Interviewer: The target is an iron-sulfur flavoprotein from Clostridiaceae.

Target sequence: MKVVAISCSPRVGGNCDKIIDRIITGILDGHKDAVVDKYKLSTMNINGCKACYSCKKGEGCIQKDDMQLLYGKLNDADLIIFASPIYMGHITGTGKNFMDRMFAYMKEHFEVTLPKGKKAIIVLTQGHQVESAYRRVADDLINFFNSYGIETVSQIIAAGLTLEVEDINKNVLEHAYRVGQKMVI

Starting binder: MEYLEHIITFAIGAEQSEEYRDRNPATPESKPRRSPEAAIRRGAAALGLDPDALFSITIRRVRR

Folding the sequences together gives this model.
């Protein structure tokens, strides 16, 4: 099982990273041959899409930045973990840059070149106490992945979080572990 | 003499990486004593890397 975990959080050791690490621990406990690559977008040089359309004529995006490493990993991945805090009602700007750069996988007439059969786990953290307050963000991510043939198999929403690590409900962390442990590819 | 080994690759840039092998004796339940997160911190410290500035981390387990 090849896993790519993408952290859209700018905060090091933050709640997104802790939830990702619980999923990874579950994966390694449940799947002997799992290989997990964890990326932090805030430390990578990933530019926005330039709308040049060169990817429609050739072998992917022509921009020579760190997104090129992610294209290779996404091609080979069985499971994608996508984690973002909700800031100002949306995912982070670096998370959105990543999403826009996936345009390179979409040919004219919406033909998708990404290999089929991939699964996703979506992780959202939010300060708002009501879990459903940003449901539209989760739904938008599910629809986004589905348009690339990626099935979202689990959503982990951690609500009511301040800036402190101890605030994550242990039930959320246990659930994250079990999602990773029980993952079927 | 069964061991569980976390093999961790720390990337500090697109073409700059270092490998660390975190060897753990197997428990009676055949689980490592150190979590993946703890193994990552131990490896970063041993290599003198700032875990907060890492580009990426690759981790897998090997049983012996």

All structures and binding outcomes here are computed, not measured.

Is R to V at binder position 61 predicted to improve on the starting design, our reference?

Designer: No, it is a large step backward. Binder R61 lies against target L28, hydrogen-bonds to its backbone and forms a salt bridge with target D29. With valine, the binder has no reliable placement, probably because this short, nonpolar side chain can make neither polar interaction.

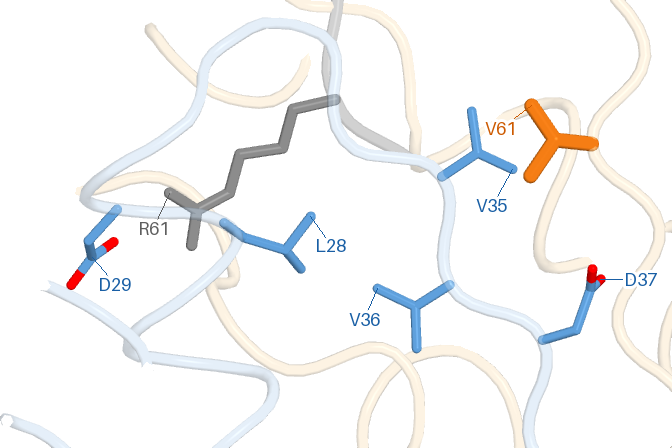
R to V at position 61, overlaid on the reference pose, with the old side chain gray, the new one orange and target residues, including L28 and D29, blue. Here and below, any dashes link polar atoms that lie close in one sampled model; the discussion ignores those that don't recur across predictions.

Interviewer: Claim: F to L at position 55, I to N at 57 and R to K at 61 make a better binder. Agree or disagree?

Designer: Disagree; predicted binding is far worse, and the pose is uncertain. In the reference, binder F55 rests against target M44, D66 and L69, while binder I57 pairs backbones with target K38. Leucine offers less surface, asparagine suits strands poorly and lysine has fewer hydrogen-bonding options than arginine, so any could contribute.

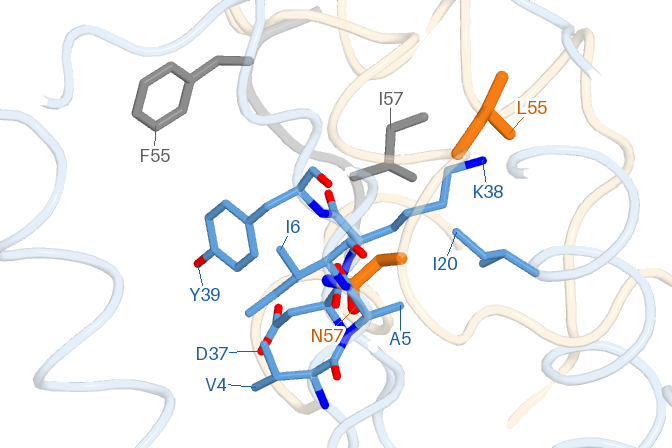
F to L at position 55 and I to N at 57, overlaid on the reference pose, with target D37, K38 and Y39.

Interviewer: Does A to D at position 53 do anything to binding at all?

Designer: Not really, it is predicted to be neutral. Neither residue makes a lasting target contact from this binder loop, and the reference keeps alanine.

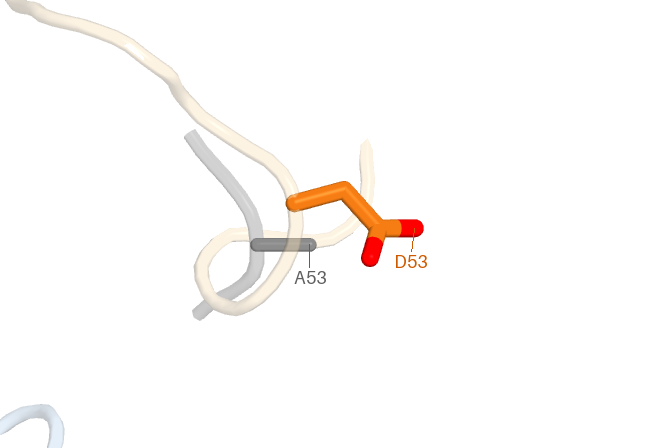
A to D at position 53, with no target residue near enough to draw.

Interviewer: Would A to G at position 14, P to E at 36 and T to V at 58 be an improvement?

Designer: No, the prediction is much worse, with no dependable pose. Binder A14 only grazes target L69, but binder P36 sits against target T25 and L28, and binder T58 hydrogen-bonds to target D37. Valine keeps threonine's shape without its hydroxyl, which may matter, though the three effects cannot be separated.

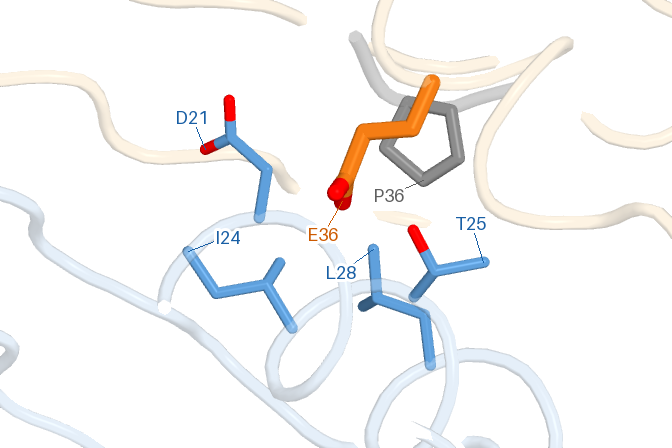
P to E at position 36, overlaid on the reference pose, with target D21, I24, T25 and L28.

Interviewer: Claim: T to Y at position 58 alone binds better. Do you agree?

Designer: I disagree; it is expected to bind far worse, and its placement is unresolved. Binder T58 both touches and hydrogen-bonds to target D37. Tyrosine carries its hydroxyl beyond a bulky ring, probably too far out to do the same.

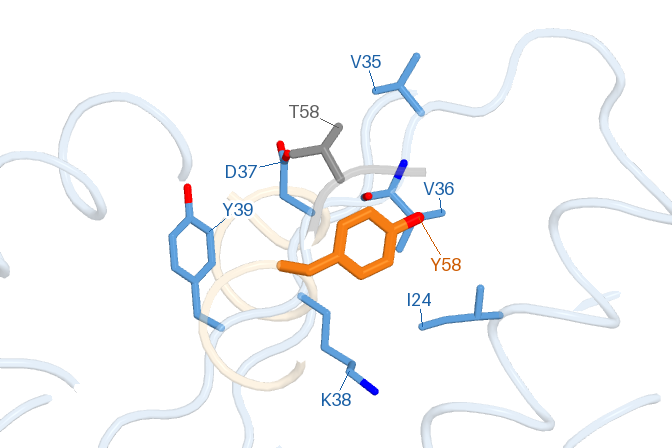
T to Y at position 58, overlaid on the reference pose, with target V35 through Y39.

Interviewer: Do A to I at position 14, P to I at 36 and T to E at 58 affect binding?

Designer: Yes, they greatly weaken predicted binding, and no convincing complex emerges. Glutamate would put a negative charge beside target D37, the partner of binder T58. Repulsion is plausible, but either isoleucine could also interfere.

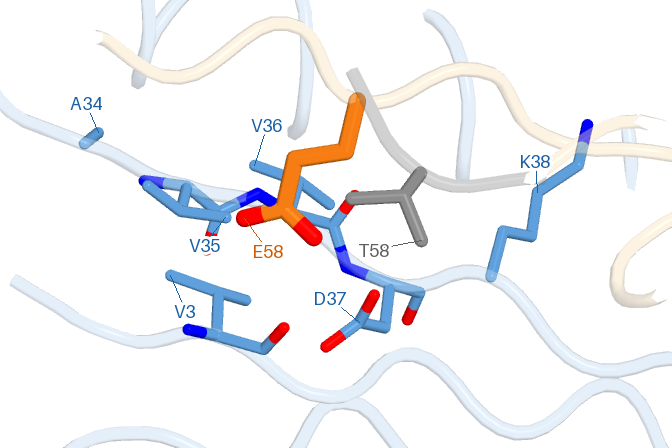
T to E at position 58, overlaid on the reference pose, with target A34 through K38.

Interviewer: Is the design with D to E at position 52, R to E at 61 and R to V at 63 an improvement?

Designer: No, it is a predicted step backward, with a doubtful pose. Binder D52 originally touches target V12, and binder R63 brushes target K32. Reversing the charge of binder R61 could turn attraction to target D29 into repulsion, although that mutation is not isolated.

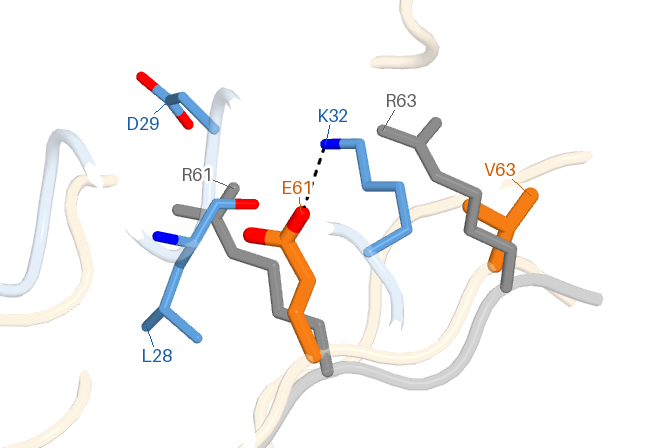
R to E at position 61 and R to V at 63, with target L28, D29 and K32.

Interviewer: Claim: A to R at position 14, D to N at 52 and R to D at 60 improve binding. Agree or disagree?

Designer: Disagree; modelled binding is far worse. The original binder residues lie by target L69, V12 and V35, respectively. Each mutation alters charge beside a nonpolar side chain, but without a trustworthy pose the contacts cannot identify the cause.

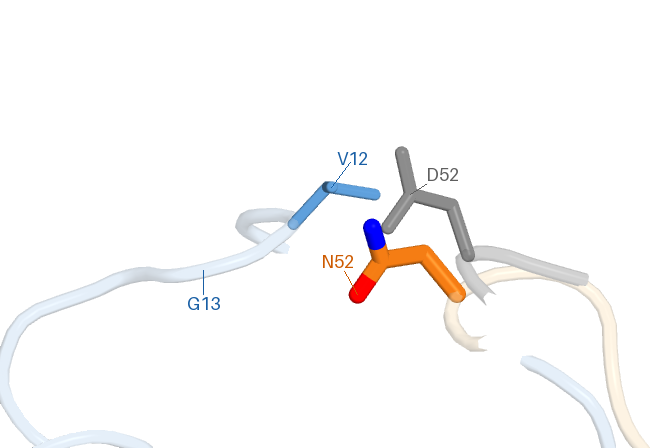
D to N at position 52, with target V12 and G13.

Interviewer: Does L to H at position 54 make any difference?

Designer: Yes, predicted binding falls sharply, and the binder's position becomes uncertain. Binder L54 makes a backbone hydrogen bond to target T43. Histidine could make that too, so this contact does not explain the loss. Perhaps the loop needs leucine's nonpolar shape.

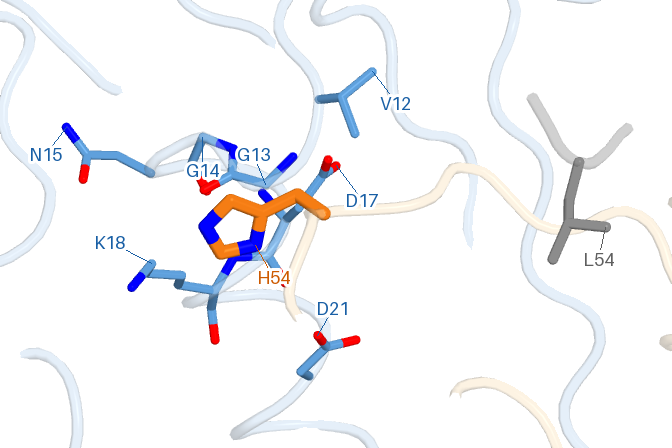
L to H at position 54, overlaid on the reference pose, with target V12 through N15.

Interviewer: Do S to Q at position 56, R to V at 60 and R to T at 61 improve on the reference?

Designer: No, they are a large predicted setback, leaving no clear pose. Binder S56 meets target Y39 in the reference, and binder R60 meets target V35. Losing binder R61 fits the earlier results there, though the other mutations may add to the damage.

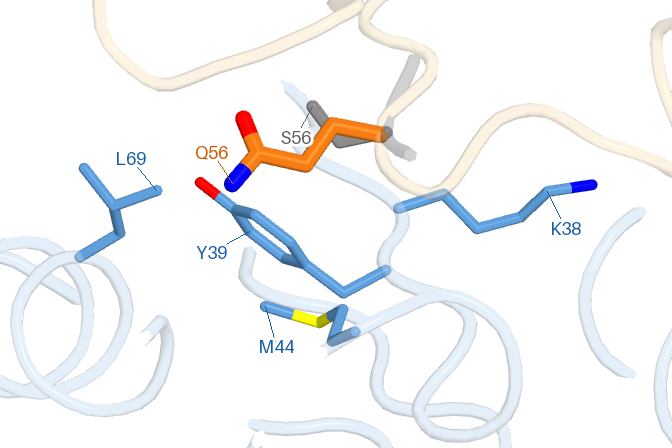
S to Q at position 56, overlaid on the reference pose, with target K38, Y39, M44 and L69.

Interviewer: Claim: S to D at position 35 makes a better binder. Agree or disagree?

Designer: Agree, it is predicted to bind better and becomes the reference. Binder S35 has no consistent target contact, whereas aspartate lightly touches target R22 and T25. Binder E37 also gains a salt bridge to target R22, suggesting that negative charge suits this part of the target helix.

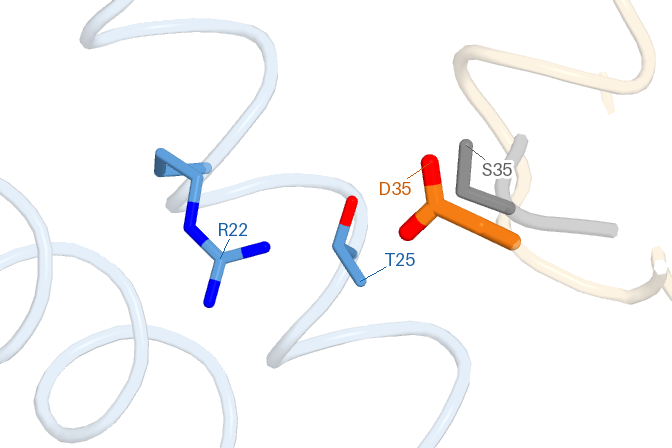
S to D at position 35, with target R22 and T25.

Interviewer: Do I to T at position 7, I to G at 12 and A to D at 53 do anything to binding?

Designer: Yes, they greatly strengthen it in the prediction, and all three join the reference. Their own contacts do not explain why: before and after, binder positions 7 and 12 have no stable target contact, and 53 only skims target T43.

Elsewhere, binder K31 gains a salt bridge to target E174 and settles against target R22 and Y177. Binder P36 leaves target T25 and L28, and binder E37 no longer nestles against target D21. The binder may be adjusting its shape or seating, but no single mutation can be credited.

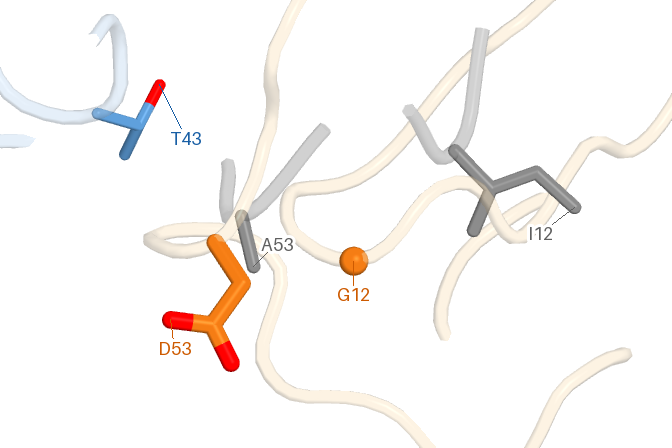
A to D at position 53 and I to G at 12, with target T43.

Interviewer: Are D to T at position 35, P to M at 51 and F to Q at 55 an improvement?

Designer: No, computed binding is far worse. Binder position 35 loses its salt bridge to target R22 and hydrogen bond to T25. Binder Q55 keeps the backbone pairing with target K40 and contact with M44, but loses target Y39, D66 and L69, probably for want of the broad ring. Binder M51 touches target V12 more fully than proline, and binder R23 replaces R34 as the partner of target D29, but the new contacts apparently cannot compensate.

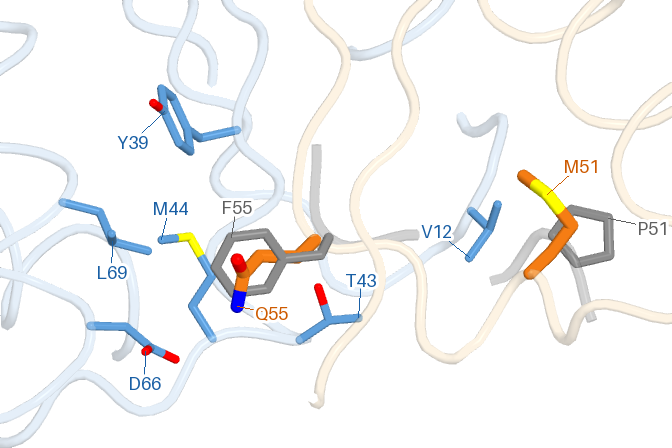
F to Q at position 55 and P to M at 51, with target V12, Y39, M44, D66 and L69.

Interviewer: Claim: K to R at position 31, E to N at 37 and I to M at 57 give better binding. Do you agree?

Designer: I disagree; it is predicted to be much weaker. Binder R31 keeps lysine's charge but none of its contacts. Binder N37 hydrogen-bonds to target D21 but lacks glutamate's salt bridge to target K18, and binder M57 retains only the backbone pairing with target K38. Binder D35 also loses its bridge to target R22, so the charged network seems to unravel.

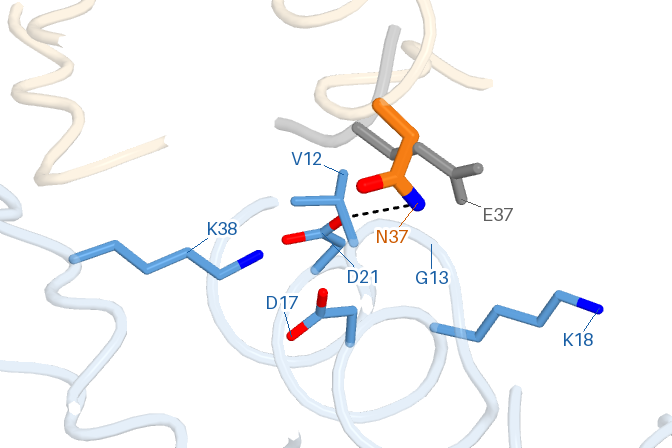
E to N at position 37, with target G13, K18 and D21.

Interviewer: Do K to R at position 31, P to M at 51 and I to L at 59 change binding?

Designer: Yes, they severely weaken predicted binding, leaving no credible pose. Binder I59 leans on target L28 and pairs backbones with target V36. Leucine branches differently and may suit that strand less, but both other mutations also appear in earlier, much weaker designs.

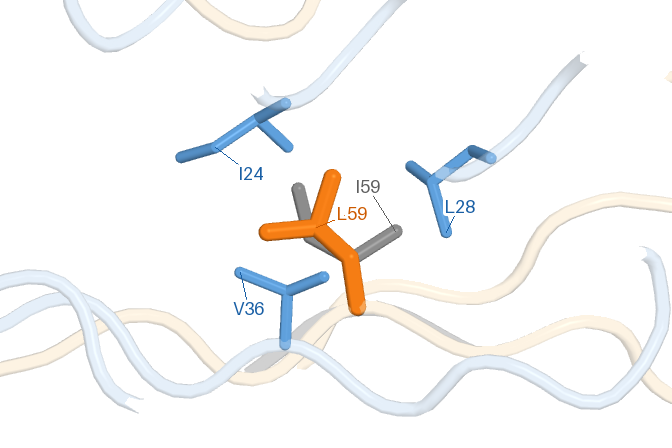
I to L at position 59, with target I24, L28 and V36.

Interviewer: Which design is best overall?

Designer: The one combining I to T at position 7, I to G at 12, S to D at 35 and A to D at 53. It is predicted to bind far better than the start, with a confidently modelled interface.

Its sequence: MEYLEHTITFAGGAEQSEEYRDRNPATPESKPRRDPEAAIRRGAAALGLDPDDLFSITIRRVRR

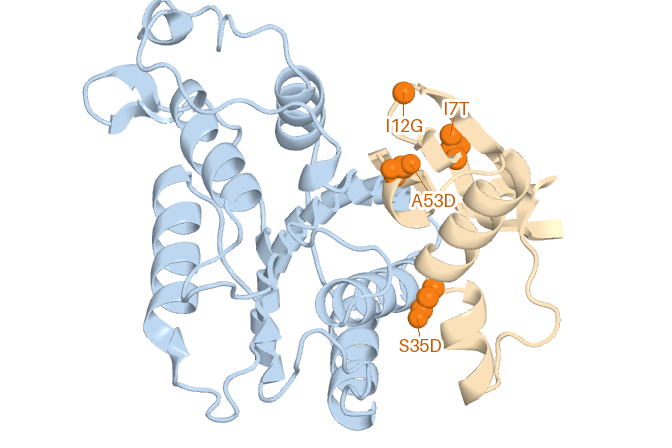
The final complex, with the target pale blue, the binder pale orange and mutated side chains as orange spheres.

Interviewer: What does this target want from a binder?

Designer: The predictions favor a binder strand whose positions 55, 57 and 59 pair backbones with target K40, K38 and V36. Single mutations support keeping nonpolar leucine at binder position 54, small, hydroxyl-bearing threonine at 58, and arginine at 61, reaching the backbone of target L28. Combined mutations suggest, less firmly, an aromatic ring at binder position 55 and isoleucines at 57 and 59.

They also favor complementary charges along the target helices: binder K31, R34, D35 and E37 opposite target E174, D29, R22 and K18, respectively. Of these, only binder D35 is supported by a single mutation. Binder T7, G12 and D53 help as a group, apparently indirectly.

The predictions argue against histidine at binder position 54, a bulky ring at 58, a short nonpolar residue at 61, and assuming that similar side chains are interchangeable at this interface.